# Designing a minibinder against a Paenibacillus DUF4318 domain-containing protein

Target sequence: MSERFWKKLLKKGFSVELDQLPKNKQAFLDEIERYCIKEKVTYEFIERDRPAIISIDNVVYQCQVENAGRPGFVLHFKEM

Starting binder, 93 residues: SDALVERVRKKMPSMSPDAAAEAEIAIAGYKLARKYRNDRKKARAVVRKVMKMGGASEEHMADLDRMNPRRAYQVHKRLERMLQEELEKMLKQ

Folding the sequences together gives this model.
């Protein structure tokens, strides 16, 4: 495997697949909450906006929708 | 699934020696990641083993070892997905 593969693997962040593009800000925030509830993580929104700022298990992330190509749209959480 | 691995294995005789060696490593890593999917306790160890098999640098190994357990678990989930994508790319070539 390449250096690029390892760099992508270890980058600070993660993605969650979406079934469809959220139609508005509330739908986007709802998808983030649904993920957090499903995964049973402790979370707190710092900014309920697009992009969102959210603490998950005491780690602050910026979350936004991204087009990930093959899996389609994702929620991408970038560690701040 | 085992179906993706078997499809790649059927294609391996037509690959160059280097490509076939990469395919074996990717298959082994993918199977290991799937075997321990959702195993939070073994997540770091599984990622470390795949990284070693795949020739990751000592710097990258140290980066993994500095992660908290939750981040290591997220990296494990990402590893499985990235290896699946690698195997799928091999079928397209």
């Amino acid at each position: 495997m390449s250096e690029r593969f390892w760099k992508k693997l270890l980058k600070k962040g993660f993605s969650v697949e979406l079934d469809q593009l959220p139609k508005n800000k509330q739908a986007f925030l709802d998808e983030i909450e649904r993920y957090c509830i499903k995964e049973k993580v402790t979370y707190e929104f710092i900014e309920r906006d697009r992009p969102a700022i959210i603490s998950i298990d005491n780690v602050v992330y910026q979350c936004q929708v991204e087009n990930a190509g093959r899996p389609g749209f994702v929620l991408h959480f970038k560690e701040m | 699934s085992d179906a993706l691995v078997e499809r790649v294995r059927k294609k391996m005789p037509s690959m160059s020696p280097d490509a076939a060696a990469e395919a074996e490593i990717a298959i082994a890593g993918y199977k290991l990641a799937r075997k321990y999917r959702n195993d939070r306790k073994k997540a770091r160890a599984v990622v470390r083993k795949v990284m070693k098999m795949g020739g990751a640098s000592e710097e990258h190994m140290a980066d993994l070892d500095r992660m908290n357990p939750r981040r290591a678990y997220q990296v494990h989930k990402r590893l499985e997905r990235m290896l699946q994508e690698e195997l799928e790319k091999m079928l397209k070539q």

The site centres on the target's N-terminal helix, where Phe5, Trp6, Leu9 and Leu10 offer a hydrophobic surface. Binder Met51, Ala56, His60 and Met67 cover the Trp6 and Leu10 side, while Val75, Leu79, Met82 and Leu83 of binder helix 5 cover Phe5 and Leu9. Nearby, the target presents strand residues Phe14, Val59, Tyr61 and Glu79, and a loop bearing Asp57 and Asn58.

All structures and outcomes here are computational predictions, untested by experiment. Each step mutates the working design, the best so far, which is initially the starting binder.

1. For the A56L and H60R variant, predicted affinity holds steady. Binder loop residue 56 still rests on target Trp6. In helix 4, Arg60 forms a salt bridge with target Glu3 but gives up histidine's packing on Trp6 and Leu10, perhaps an even trade. Neither mutation is kept.

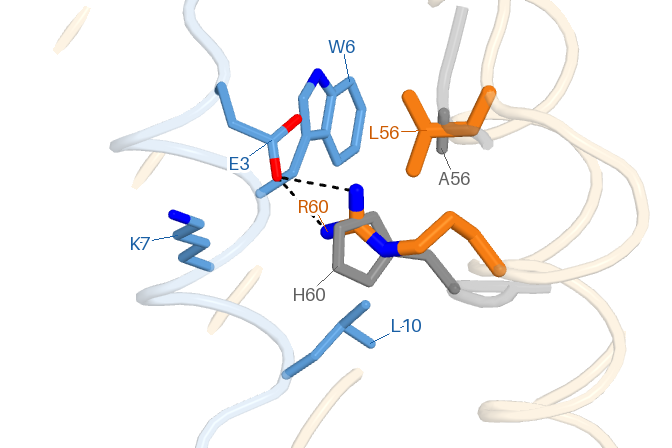
H60R and A56L beside target Glu3, Trp6 and Leu10, with old side chains gray, new ones orange and target residues blue. Dashes in these pictures mark polar contacts in a single prediction; the description keeps to bonds found in a majority of the models.

2. Computed against the working design, M61L with R70N is flat for binding. Binder residue 61 makes no lasting target contact either way. In helix 5, Asn70 only grazes the target, so arginine's packing on target Val41 and salt bridge to Asp57 seem dispensable. The pair is dropped.

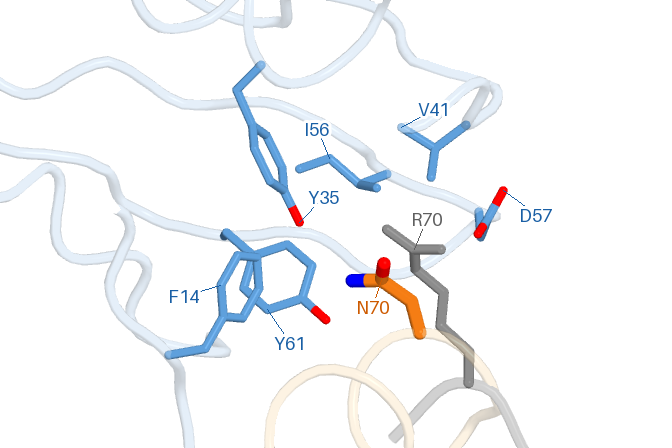
R70N near target Val41, Ile56 and Asp57.

3. Under R71E and V75L, modelled affinity for the target holds steady. Binder Leu75 reaches target Leu10 as well as Leu9. Binder Glu71 loses a hydrogen bond to the Leu10 backbone and swaps one like-charged target neighbour, Lys12, for another, Glu79. The effects may cancel, and neither mutation stays.

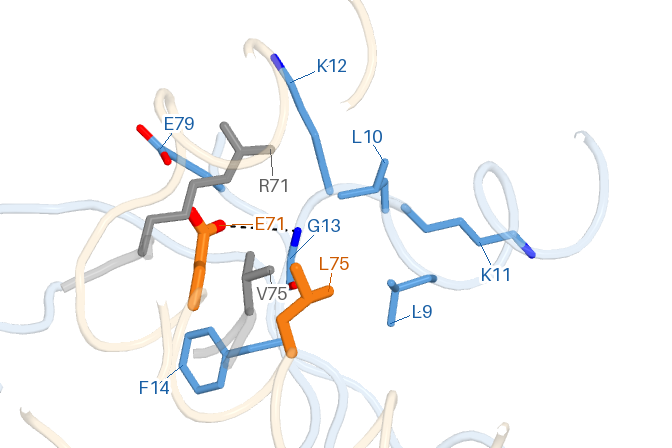
R71E and V75L with target Leu9, Leu10, Lys12 and Glu79.

4. The predicted binding verdict for D63E and R81K is steady. The longer Glu63 reaches from binder helix 4 to target Leu10, while residue 81 in helix 5 remains out of contact. The working design stands.

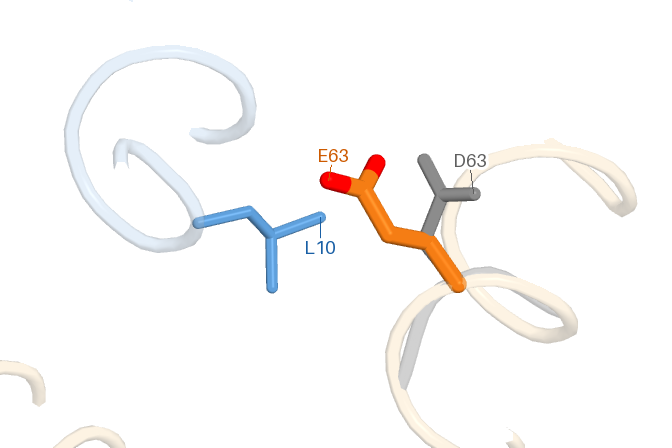
D63E beside target Leu10.

5. E22V with R71Q: no change in expected binding. Val22 in binder helix 2 loses a hydrogen bond to the target's Met1 backbone. Binder Gln71 bonds to target Glu79 instead of the Leu10 backbone and removes a positive charge near Lys12, possibly compensating. Both are set aside.

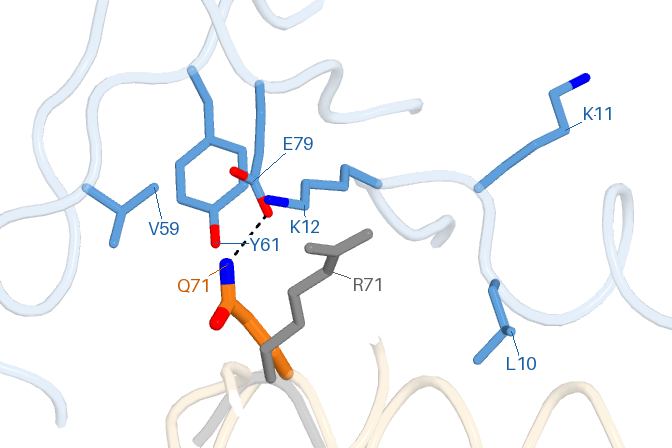
R71Q with target Leu10, Lys12 and Glu79.

6. For the R70N and V75R variant, predicted affinity improves greatly. Binder Val75 only touched target Leu9. Arg75 retains that contact, hydrogen-bonds to the backbone of Leu9, Leu10 and Lys11, and forms a salt bridge with Glu79. Arginine suits the end of a helix, where backbone carbonyls lack partners. Binder Asn70 now meets target Asn58, and binder Arg71 shifts to target Val59, Glu79 and Met80. Step 2 suggests Arg75 contributes more, though it is not tested alone. Both mutations enter the working design.

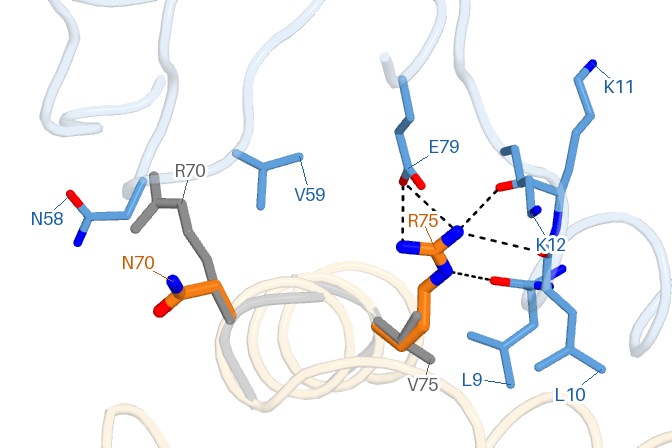
V75R and R70N with target Leu9, Leu10, Lys11, Asn58 and Glu79.

7. Computed against this new working design, A33V with N70L is strongly negative for binding. Residue 33 in binder helix 2 stays off the interface. Binder Leu70 lies against target Ile56 instead of Asn58, binder Gln74 loses hydrogen bonds to Ile56 and Tyr61, and binder Lys77 loses its salt bridge to Asp57. Leucine may displace these polar neighbours. The pair is discarded.

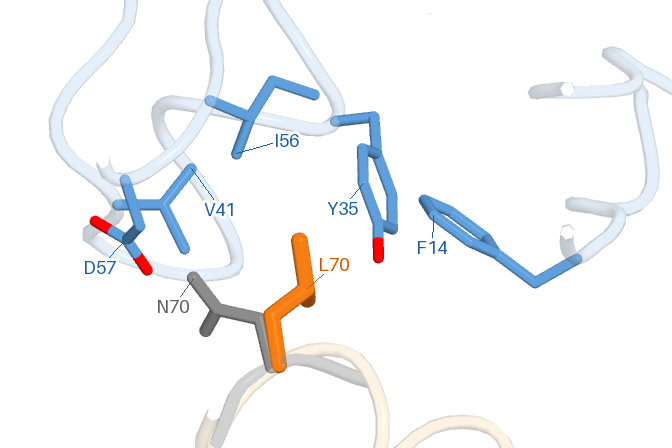
N70L near target Phe14, Ile56 and Asp57.

8. Under K41A and D63Q, predicted affinity holds steady. Residue 41 in binder helix 3 has no stable target partner. Binder Gln63 leans on target Leu10, which aspartate only brushed, but binder His60 lets go of target Glu3. Neither mutation is retained.

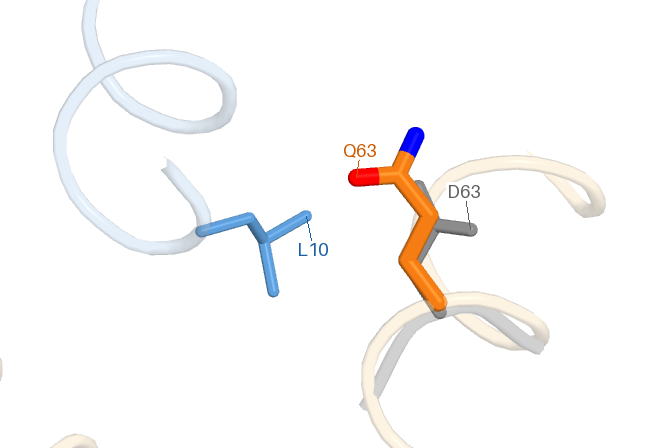
D63Q beside target Leu10.

9. With N70L and R71W, the computed binding verdict is much worse. Binder Leu70 contacts target Phe14 and Ile56, and binder Trp71 spreads over Lys12, Gly13, Tyr61 and Glu79. Arginine's salt bridge to Glu79 and bond to the Met80 backbone vanish, as do the hydrogen bonds of binder Gln74. The added packing apparently cannot replace them, and the pair is dropped.

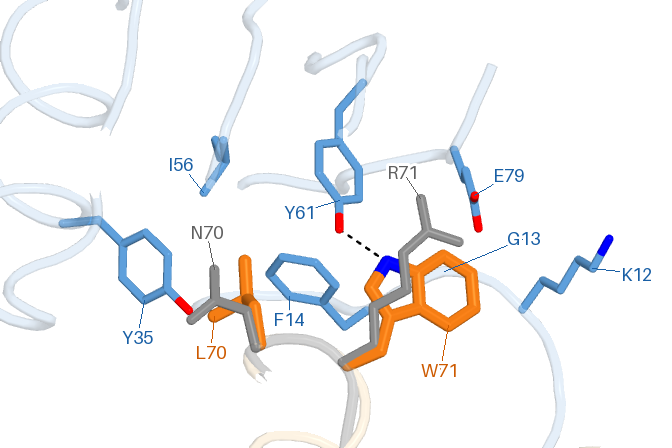
R71W and N70L with target Lys12, Phe14, Ile56, Tyr61 and Glu79.

10. N70V with E86F: a far worse binder in the prediction. Binder Val70 leaves target Asn58, and Phe86, further along helix 5, meets target Met1 instead of Phe5. Binder Gln74 again loses its hydrogen bonds, and Arg75 loses its bond to target Leu10. Either mutation could be responsible, and neither is kept.

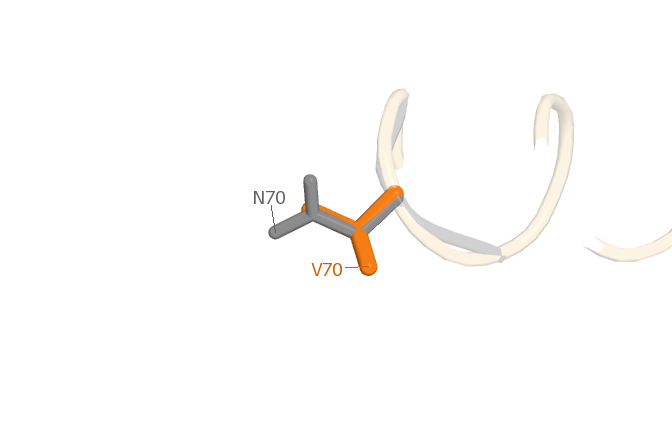
N70V, with no target residue near enough to draw.

11. For the N38G and Q74V variant, predicted affinity improves greatly. Binder loop residue 38 has no steady target contact before or after. Binder Val74 keeps glutamine's packing on target Val59 but loses the hydrogen bonds to Ile56 and Tyr61. The contacts do not explain the gain, although glycine might ease the loop and valine might suit its nonpolar neighbour. Both are carried forward.

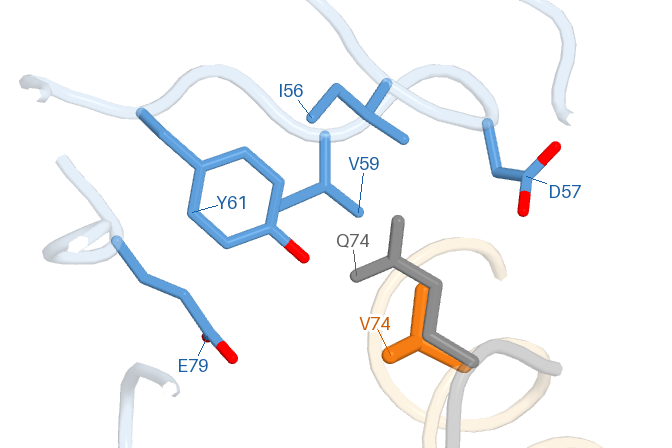
Q74V with target Ile56, Val59 and Tyr61.

12. Computed against the updated working design, M67F with R78L is strongly negative for binding. Phe67, in a binder loop, keeps target Leu10 and adds Lys12. In helix 5, Leu78 still touches target Leu9 but cannot make arginine's hydrogen bonds to the backbone of Lys8, Leu9 and Lys11, a likely cost. Both are discarded.

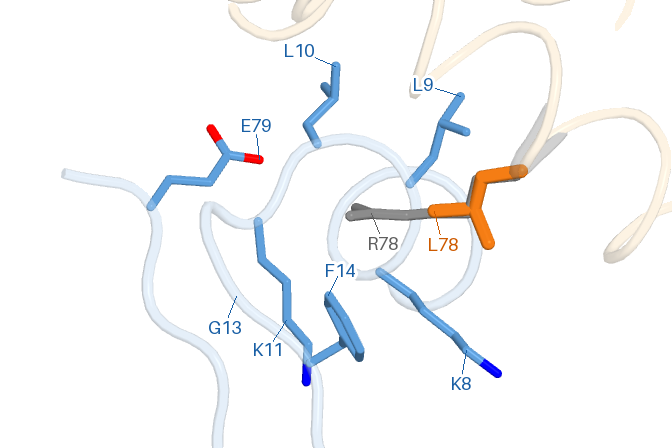
R78L with target Lys8, Leu9 and Lys11.

13. Under R71M and R75V, modelled affinity goes down sharply. Binder Met71 rests on target Lys12 and binder Val75 on Leu9, but both salt bridges to Glu79 disappear, along with both arginines' bonds to the target backbone. This fits the reading of step 6, and the arginines stay.

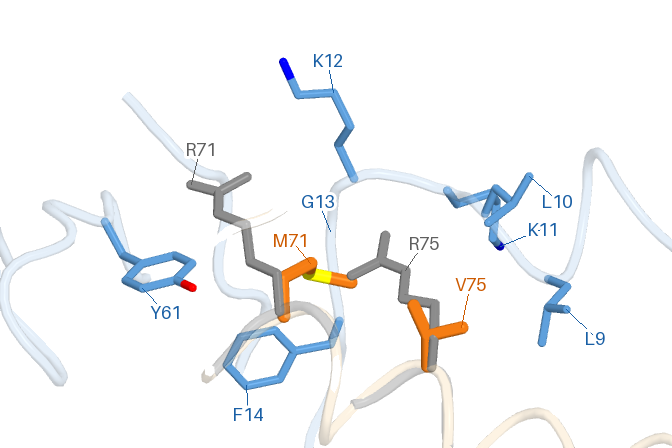
R75V and R71M with target Leu9, Leu10, Lys11 and Lys12.

14. For V74K and E85W, the predicted binding verdict is much worse. Binder Lys74 keeps target Val59 and adds a salt bridge to Asp57, while Trp85 in helix 5 loses glutamate's faint contact with target Lys8. Binder Arg75 no longer bonds to target Leu10, but the contacts hardly account for so large a fall. Neither mutation is kept.

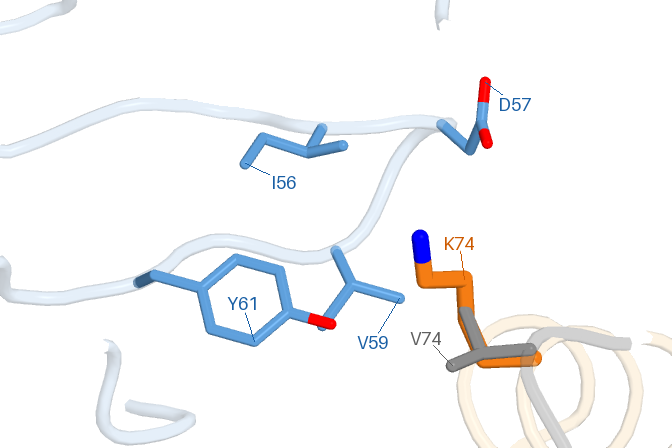
V74K with target Asp57 and Val59.

15. A56V with R78W: a worse binder, as modelled. Binder Val56 stays on target Trp6, though His60 parts from target Glu3 and Trp6. Binder Trp78 covers target Leu9, Gly13 and Phe14, which seems a poor substitute for arginine's backbone hydrogen bonds. The working design stands.

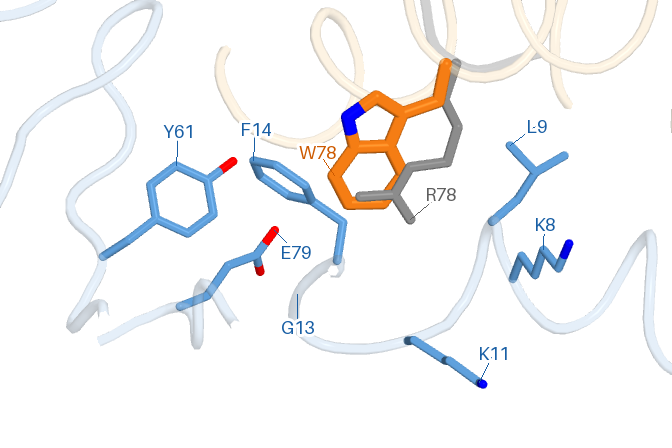
R78W with target Leu9, Gly13 and Phe14.

16. Computed against the working design, R40L with R78Q is negative for binding. Leu40 in binder helix 3 loses marginal contacts with target Asp57 and Asn58. Binder Gln78 touches target Leu9 but makes none of arginine's backbone bonds, suggesting that reach and charge matter beyond polarity. Both are dropped.

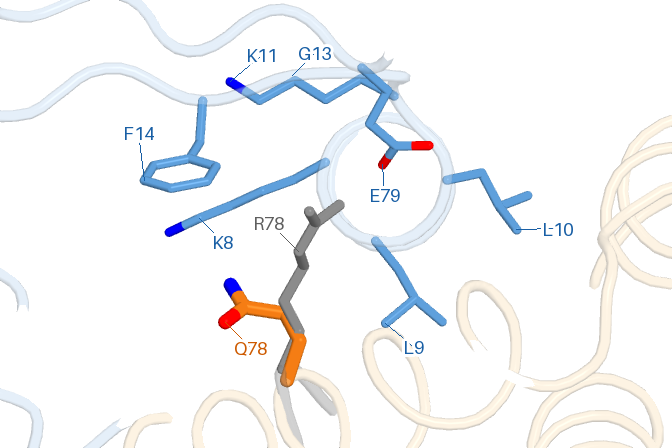
R78Q with target Lys8, Leu9 and Lys11.

17. Under A56I and H60R, predicted affinity goes down steeply. Binder Ile56 remains on target Trp6, and Arg60 again trades packing for a salt bridge to target Glu3. The similar pair in step 1 is neutral, so the difference may lie in the branched isoleucine or in the changed interface, where binder Arg75 now loses its bond to target Leu10. Neither is retained.

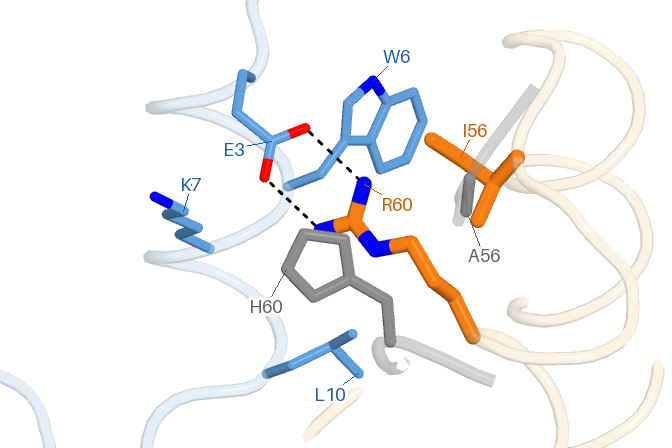
H60R and A56I with target Glu3, Trp6 and Leu10.

18. The computed binding verdict for R40K and D63E is steady. Both mutations preserve charge at the rim of the site: binder Lys40 just brushes target Asn58, and binder Glu63 reaches Leu10, as in step 4. The working design is unchanged.

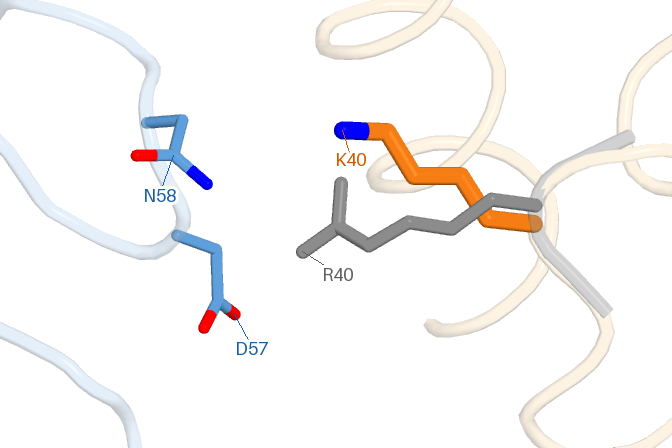
R40K near target Asp57 and Asn58.

19. N70F with R71M: a far worse binder by prediction. Binder Phe70 leaves target Asn58 to nestle among Phe14, Tyr35, Val41, Ile56 and Asp57, and binder Met71 meets Phe14 and Tyr61. The salt bridges from binder positions 71 and 75 to target Glu79, and from 77 to Asp57, all break, probably outweighing the new packing. The pair is discarded.

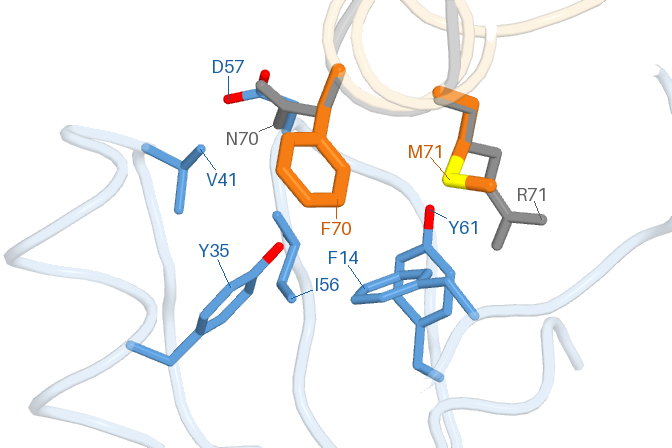
N70F and R71M with target Phe14, Tyr35, Val41, Ile56 and Tyr61.

The best design carries N38G, R70N, Q74V and V75R, and is predicted to bind far better than the start.

Final sequence: SDALVERVRKKMPSMSPDAAAEAEIAIAGYKLARKYRGDRKKARAVVRKVMKMGGASEEHMADLDRMNPNRAYVRHKRLERMLQEELEKMLKQ

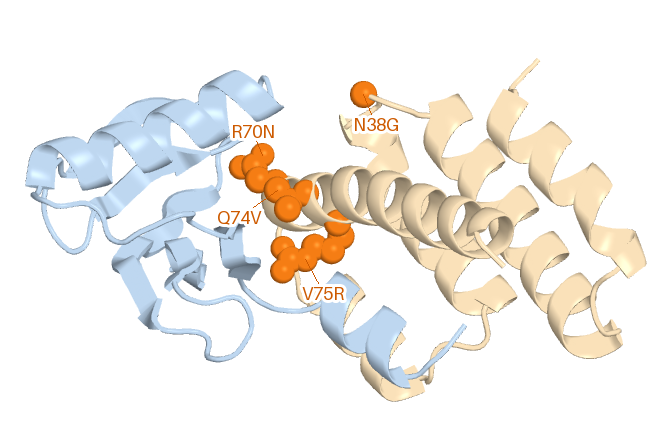
The final complex, with the target pale blue, the binder pale orange and side chains that differ from the start as orange spheres.

The predictions favor a binder that covers the target's helix with hydrophobic side chains and meets its end with hydrogen bond donors. Binder Met51, Ala56, His60, Met67, Leu79, Met82 and Leu83 enclose target Phe5, Trp6, Leu9 and Leu10. Arginines at binder positions 75 and 78 engage the target backbone from Lys8 to Lys11. Binder Arg71 and Arg75 pair with target Glu79, and binder Lys77 with Asp57, although Arg71 appears replaceable before Arg75 arrives.

They also favor a small polar asparagine at binder position 70, and valine at 74 together with glycine at 38. Changes at 63 bring no evident benefit. The mutations to avoid, each judged within a pair, are hydrophobic residues at 70, lysine at 74, isoleucine at 56 combined with arginine at 60, and replacements within the completed arginine cluster. At this site, extra packing is not expected to repay the loss of those arginines' backbone bonds and salt bridges.